User: A lone arginine stands among the hydrophobic side chains on one helix of my target, a methyl-accepting chemotaxis protein from Actinomycetes. How does this 64-residue minibinder meet that surface?

Target sequence: MAQALERHAGAARLRSAGEELVTSIQEVERNVLAATTVATDGQRIAEDANRDVAGLGVSSAEIGQVVTVIQGIAAQTNLLALNATIEAARAGEAGRGFAVVAHEVKELANETAAATTQVGEKVRTIQQQVDGVIASLAQIGGVVERINETQQTIGGVLTEQVAVTRAILD

Starting binder: MSYKVDTSKLDKKKKKAFKKAAKNPKTPEDIIDIAGYYQWEQVKKLDKKINELYKEKEKLEKEE

This is the structural model for those sequences.
Amino acid sequence: MAQALERHAGAARLRSAGEELVTSIQEVERNVLAATTVATDGQRIAEDANRDVAGLGVSSAEIGQVVTVIQGIAAQTNLLALNATIEAARAGEAGRGFAVVAHEVKELANETAAATTQVGEKVRTIQQQVDGVIASLAQIGGVVERINETQQTIGGVLTEQVAVTRAILD
Amino acid sequence: MSYKVDTSKLDKKKKKAFKKAAKNPKTPEDIIDIAGYYQWEQVKKLDKKINELYKEKEKLEKEE
């Protein structure tokens, strides 16, 4: 009788300890689910940022095309100014004022070409920065994948731990 | 029934990476590895408690 009572009390303590353990395991399981949700939300934010940055890439390419057009206009203006200089020379003294204006237009065309070249270089810098940001956003995708992989492994172990704990209690 | 820590093989490889990342965190992946290491530590604590529970059950059954 005393031995049976001691065994019954031991079994009750075992059951109580096991139930506390299941609760503790399930708390960690909730943390696993929360971590996965945060990672998935982070991926959506990164995808939205990727679309915005891709739009910047397109806008930069369009600016680059405009720069090419302006460089062409500057080159044509330079040529027209050269032709005007030649015609002013042919007119002799009568063309001297015209020659001054032609030279000033030519210098303006050269300055336009130089400024446009500088803009073109800045557009290339923007495009390089866009590529760098896209690479960083792809790295976030890898981070999300690593988080989900780790949480899946931990979740599998937790499921097994619950099953084993409950088997011990039966 | 004996419960094995199935994470032991995976733990060795990931544990090395986690400890290295914890000493000199350089990348976002290093931060994630550190967090994963702390989660594995919690899982190992639970595993130890399960093994203790199992030993107590065996003790009760031997007293039969």

Expert: The arginine is the target's R146, and it forms a salt bridge with the binder's D33. The binder's second helix runs on from there along two target helices, reaching L14 and I168, while its first helix and N-terminal loop add contacts near the target's T153 and V164. All structures and outcomes here are predictions, with no experiment behind them.

User: What does K9E/E29K do? In the first helix, K9 has no lasting target contact. In the second, E29 hydrogen-bonds to the target's Q139 and lies against V143 and R146.

Expert: This design is expected to be a stronger binder and becomes the running best. E9 stays clear of the target, and K29 touches only the target's G142. Elsewhere, the binder's K14 gains a hydrogen bond to the target's T153, while its P28 and V43 reach V143 and L158. A small shift in seating may help, but neither change can take the credit alone.

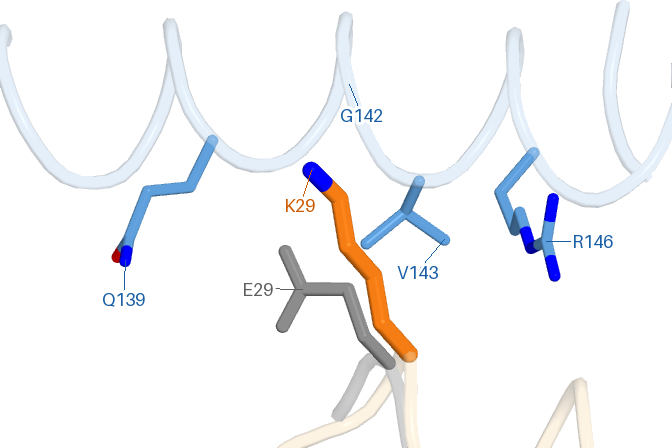
E29K near the target's Q139, G142, V143 and R146, with the old side chain gray, the new one orange and target residues blue. The close-ups each come from a single predicted structure, whose polar contacts are dashed; some don't hold up in repeat predictions, and the text doesn't count them.

User: And Q39I/L53I, both in the second helix? Q39 hydrogen-bonds to the target's Q151 and touches I154, while L53 nestles among the target's L14, A17, G18 and I168.

Expert: A far weaker binder is expected. I39 keeps the target's I154 but cannot hydrogen-bond, and I53 trades G18 and I168 for L21. The binder's K29 also ends up near the like-charged target R146. Both the lost bond and isoleucine's branching close to the backbone could contribute.

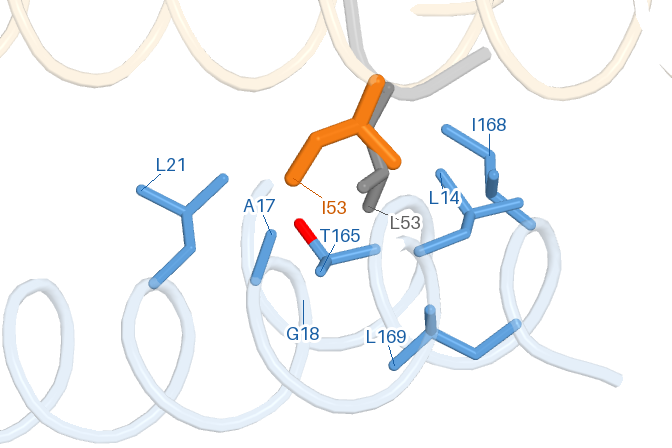
L53I among target residues including L14, A17, G18, L21 and I168.

User: What about L53E/E56D? That alters the same leucine and a glutamate that only grazes the target's L14.

Expert: It is expected to be a far weaker binder, and no reliable bound arrangement emerges. With no contacts to read, I can only infer that a charge at position 53 suits its nonpolar surroundings poorly, though E56D may contribute.

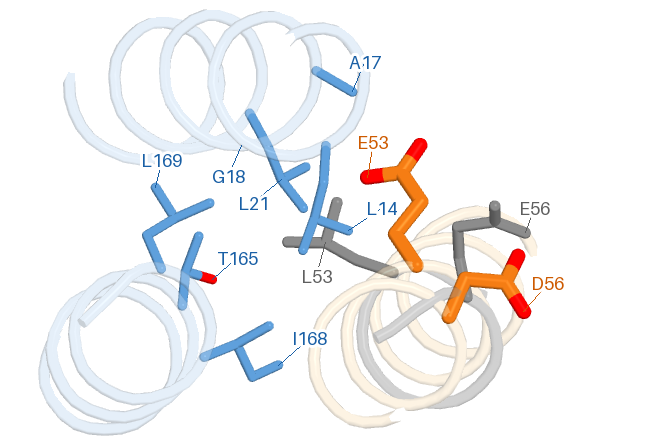
L53E/E56D laid onto the earlier design's pose, near the target's L14, A17, G18 and I168.

User: How does Y3E/D33S fare? Y3, in the N-terminal loop, rests on the target's V164, and D33 pairs with the target's R146.

Expert: The predictions point to a much weaker binder. Neither new residue holds a target contact, and the binder's K14 loses its hydrogen bond. Losing the salt bridge is a plausible cause, although a glutamate might also be unwelcome near the target's E160.

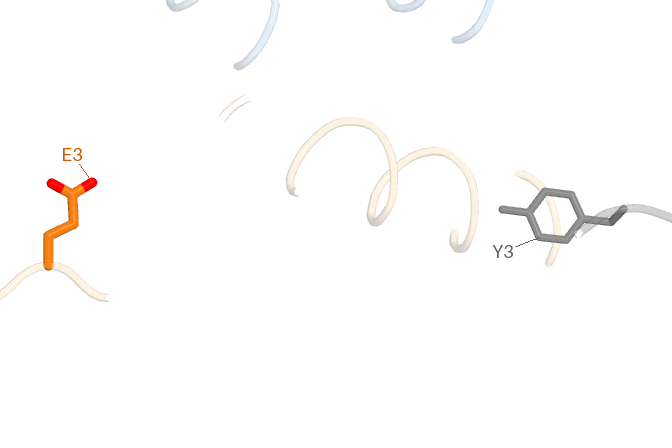
Y3E, with the old binder laid onto the new pose and no target residue close enough to draw.

User: What happens with Q39M/E63H? Q39 has its bond to the target's Q151, and E63, at the end of the second helix, brushes the target's R7.

Expert: This one is expected to be a weaker binder. M39 touches the target's V32 and I154, while H63 just reaches its Q3. Both replacements of Q39 give up the hydrogen bond, suggesting that hydrophobic contact does not make up for it, but each comes with another change.

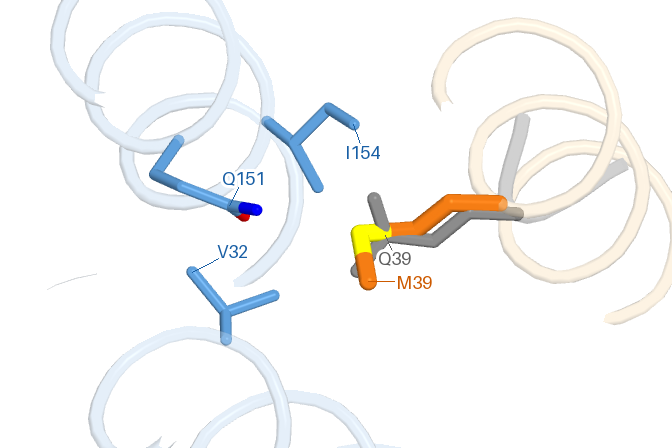
Q39M beside the target's V32, Q151 and I154.

User: And L53W alone, replacing the leucine that sits between the target's L14, A17, G18 and I168?

Expert: The expected result is a weaker binder. W53 keeps those neighbors, adds the target's L21, T165 and L169, and hydrogen-bonds to the backbone of L14. However, the binder's V43 loses the target's V157, and its K57 loses L14. The large ring probably disturbs the seating of the helix, so extra local contact need not help.

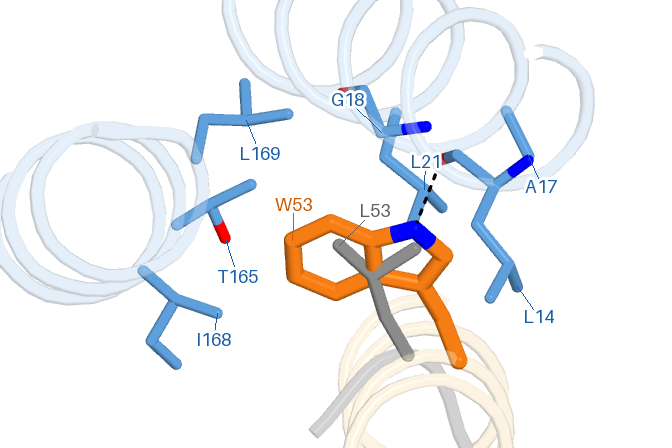
L53W amid the target's L14, A17, G18, L21, T165, I168 and L169.

User: What does K14F do? This first-helix lysine hydrogen-bonds to the target's T153 and leans on I154.

Expert: It is expected to be a stronger binder, and the running best now carries K9E/E29K/K14F. F14 gives up the hydrogen bond but covers the target's T150, T153 and I154. The threonine methyl groups and the isoleucine likely suit a ring better than a charged tip. The binder's loop also gains contacts, with M1 on the target's V164 and Y3 on E160 and Q161.

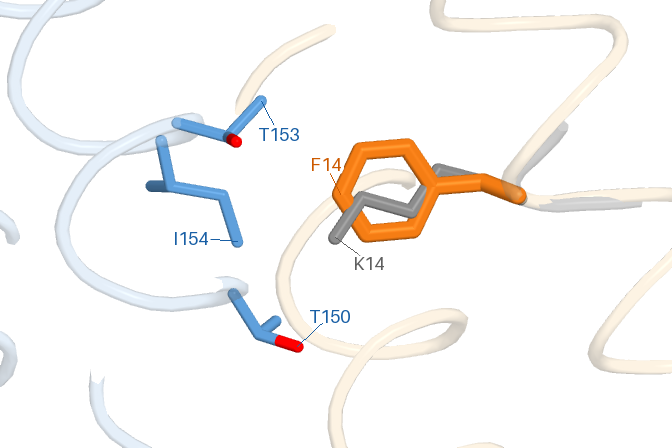
K14F next to the target's T150, T153 and I154.

User: How about V43F/L60E in the second helix? V43 touches the target's V157 and bonds through backbone to Q161, while L60 lies over the target's G10 and L14.

Expert: Expect a far weaker binder, for which no trustworthy pose is predicted. Phenylalanine may be too bulky at 43, and glutamate puts a charge against a nonpolar patch at 60. Either could be responsible.

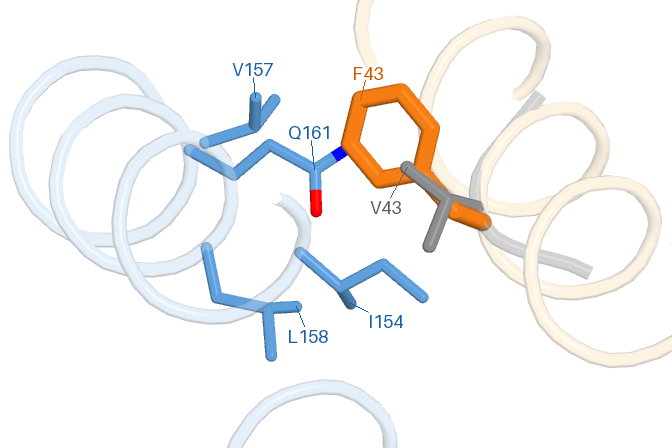
V43F near the target's I154, V157, L158 and Q161.

User: And D47N/E56L? In the same helix, D47 skims the target's Q161 and E56 skims its L14.

Expert: The expected binding is about equal to that of the running best, which stays. N47 hydrogen-bonds to the target's Q161 and L56 settles against L14, while the binder's loop swaps some contacts for others. These additions at the edge apparently bring no net benefit.

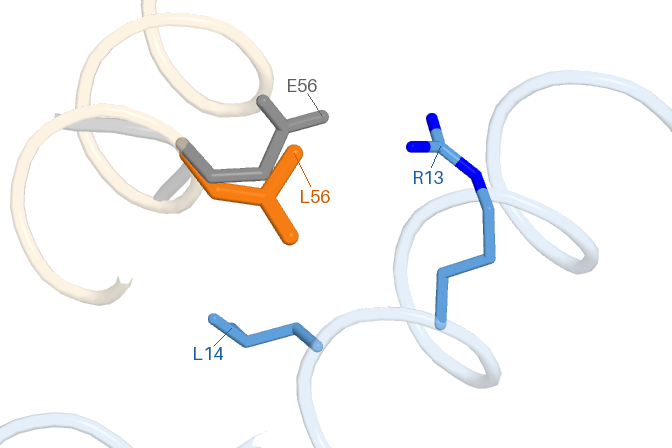
E56L beside the target's R13 and L14.

User: What about K4Y? This loop lysine lies against the target's E160 and makes a backbone hydrogen bond with it.

Expert: It is expected to be neither a stronger nor a weaker binder. Y4 has no lasting target contact, and the binder's M1 and Y3 lose some of theirs, which suggests these loop contacts contribute little.

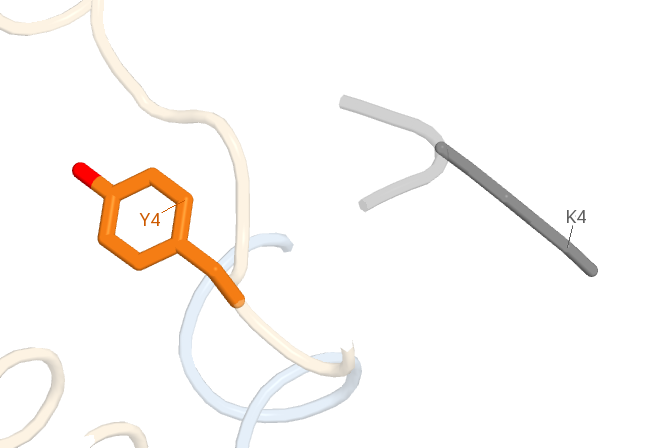
K4Y, with the old binder laid onto the new pose and no target residue near enough to show.

User: What does L60M do to the leucine covering the target's G10 and L14?

Expert: Predicted binding is essentially unchanged. M60 keeps both contacts and adds the target's A11. Another flexible hydrophobic side chain seems to serve equally well on this shallow patch.

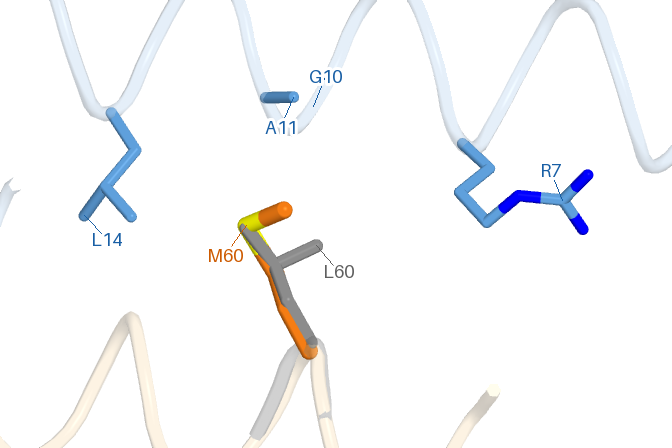
L60M near the target's R7, G10, A11 and L14.

User: And K4E/D47N, given K4's bond to the target's E160 and D47's faint contact with its Q161?

Expert: A comparable binder is expected. E4 only grazes the target's E160, N47 again bonds to Q161, and the binder's Y3 and V5 find new contacts. The loop appears able to rearrange around even a reversed charge.

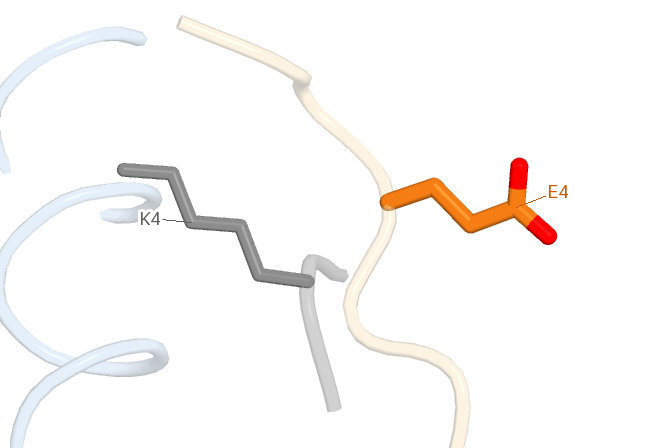
K4E, with the old binder laid onto the new pose and no target residue within drawing range.

User: How does Y3L/F18Y compare? Y3 lies along the target's E160, Q161 and V164, while F18, in the first helix, has no regular target contact.

Expert: The two designs are expected to bind about equally well. L3 reaches the same target residues, and Y18 stays off the interface. Position 3 does not seem to need an aromatic ring.

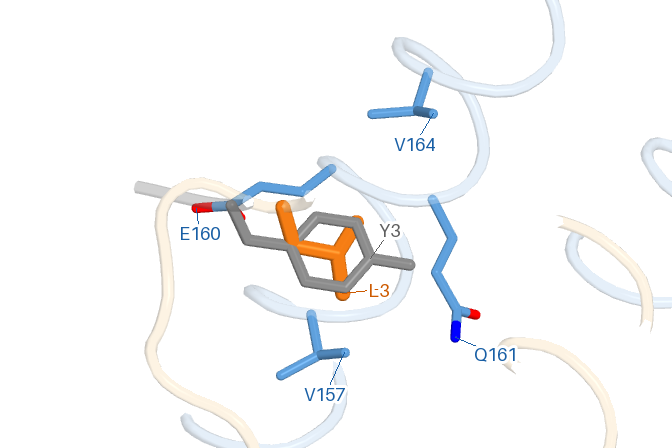
Y3L beside the target's V157, E160, Q161 and V164.

User: What about I32V? This second-helix isoleucine sits against the target's V143, R146 and I147.

Expert: Little difference in binding is expected. The binder's shorter valine loses the target's V143 but keeps R146 and I147, which appears to be enough.

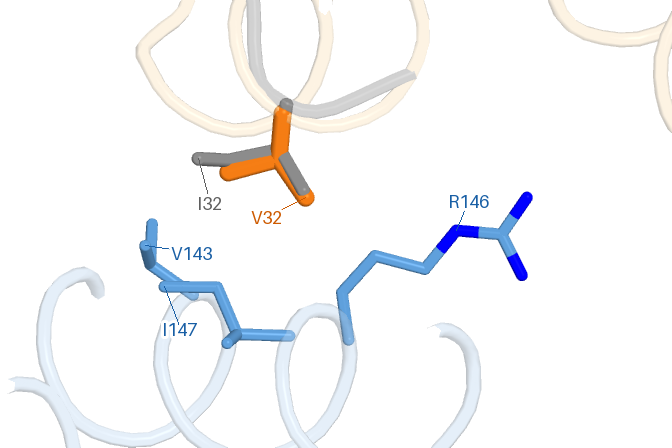
I32V against the target's V143, R146 and I147.

User: And V43A/L46V? V43 has its contacts with the target's V157 and Q161, and L46, one turn along, touches the target's S24 and I25.

Expert: This design is expected to be a weaker binder. A43 keeps the backbone bond but loses the target's V157, while V46 holds I25 and exchanges S24 for Q161. Shrinking both side chains probably leaves the middle of the interface underfilled, though their shares cannot be separated.

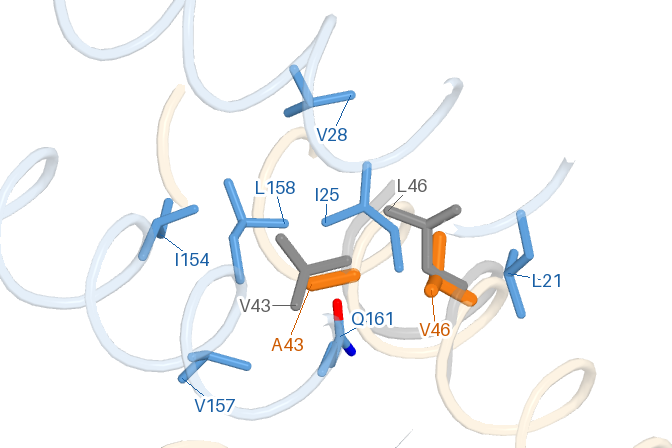
V43A/L46V among target residues including I25, V157 and Q161.

User: What happens with Y3G/Y54F? Y3 touches the target's E160, Q161 and V164, and Y54, in the second helix, rests on its I168.

Expert: The design is expected to be on a par with the running best. G3 only brushes the target's V164 and I168, and the binder's K4 lets go of E160. F54 keeps I168, so the hydroxyl looks dispensable. Tolerance of glycine at 3 also hints that D33S drove the loss with Y3E/D33S, although glutamate could behave differently.

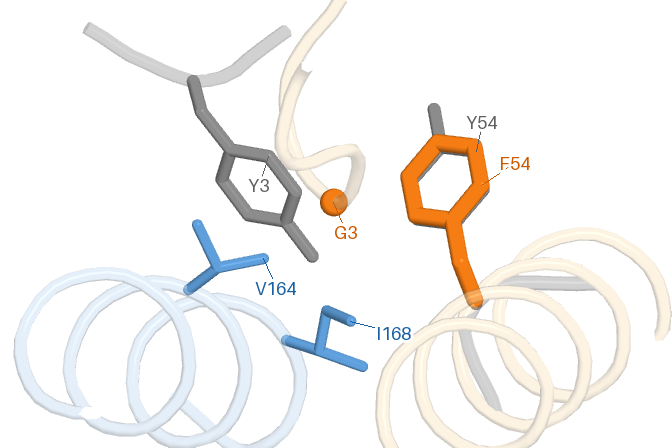
Y3G/Y54F by the target's V164 and I168, with the old binder laid onto the new pose.

User: And E64N? This C-terminal residue makes only glancing contact with the target's R7.

Expert: No real change in binding is expected. N64 meets the target's R7 just as lightly, so the negative charge probably adds little at this loose end.

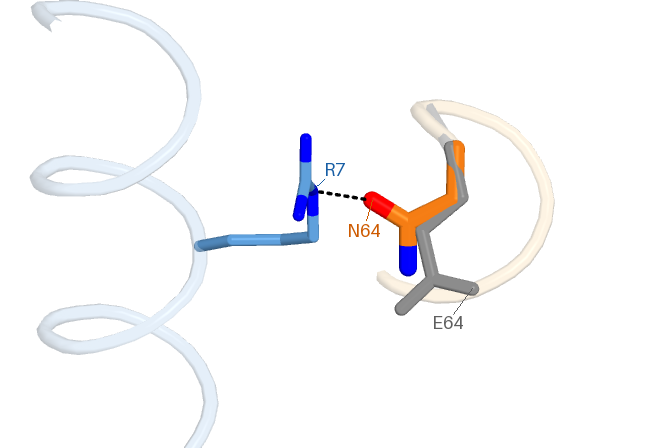
E64N near the target's R7.

User: What does K4A/K57F do? K4 bonds to the target's E160. K57, in the second helix, lies across the target's L14 and I168 and hydrogen-bonds to the I168 backbone.

Expert: Here a weaker binder is expected. A4 leaves the target, and F57 keeps both hydrophobic contacts but loses the hydrogen bond. Since other replacements of K4 are tolerated, K57F is the likelier cause. Lysine can offer both a nonpolar stem and an amine for a backbone carbonyl near the helix end.

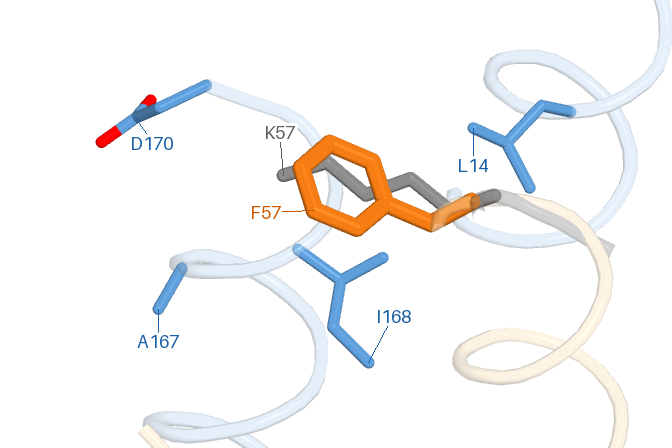
K57F beside the target's L14, A167, I168 and D170.

User: Which design is best overall, and what does this target want?

Expert: The best carries K9E/E29K/K14F and is expected to be a far stronger binder than the start, with a confidently predicted interface.

Final binder: MSYKVDTSELDKKFKKAFKKAAKNPKTPKDIIDIAGYYQWEQVKKLDKKINELYKEKEKLEKEE

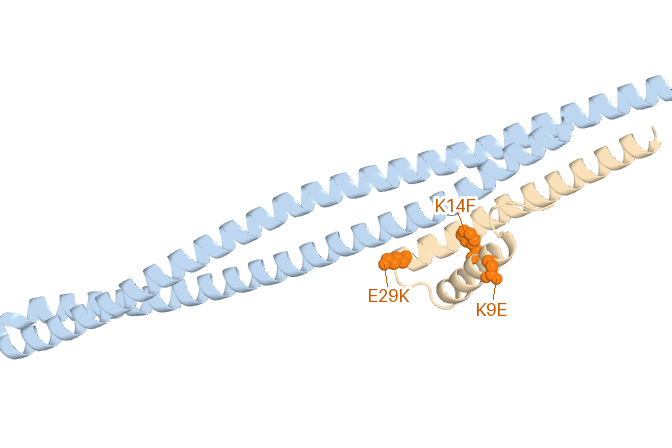
The final complex, with the target pale blue, the binder pale orange and side chains that differ from the start as orange spheres.

The predictions favor a well-fitted hydrophobic stripe along the binder's second helix. That means leucine rather than tryptophan at 53, against the target's L14, A17, G18 and I168, probably valine at 43 and leucine at 46, and leucine or methionine at 60. Isoleucine or valine serves at 32, and either tyrosine or phenylalanine at 54. In the first helix, phenylalanine at 14 suits the target's T150, T153 and I154.

They also favor keeping the binder's D33 for the target's R146, Q39 for Q151 and K57 for the I168 backbone, and carrying E9 and K29 together, though all of this rests on paired changes. The binder's termini are largely forgiving. The predictions argue against putting charge into the hydrophobic stripe, overfilling or hollowing it, and trading those polar partners for more hydrophobic surface.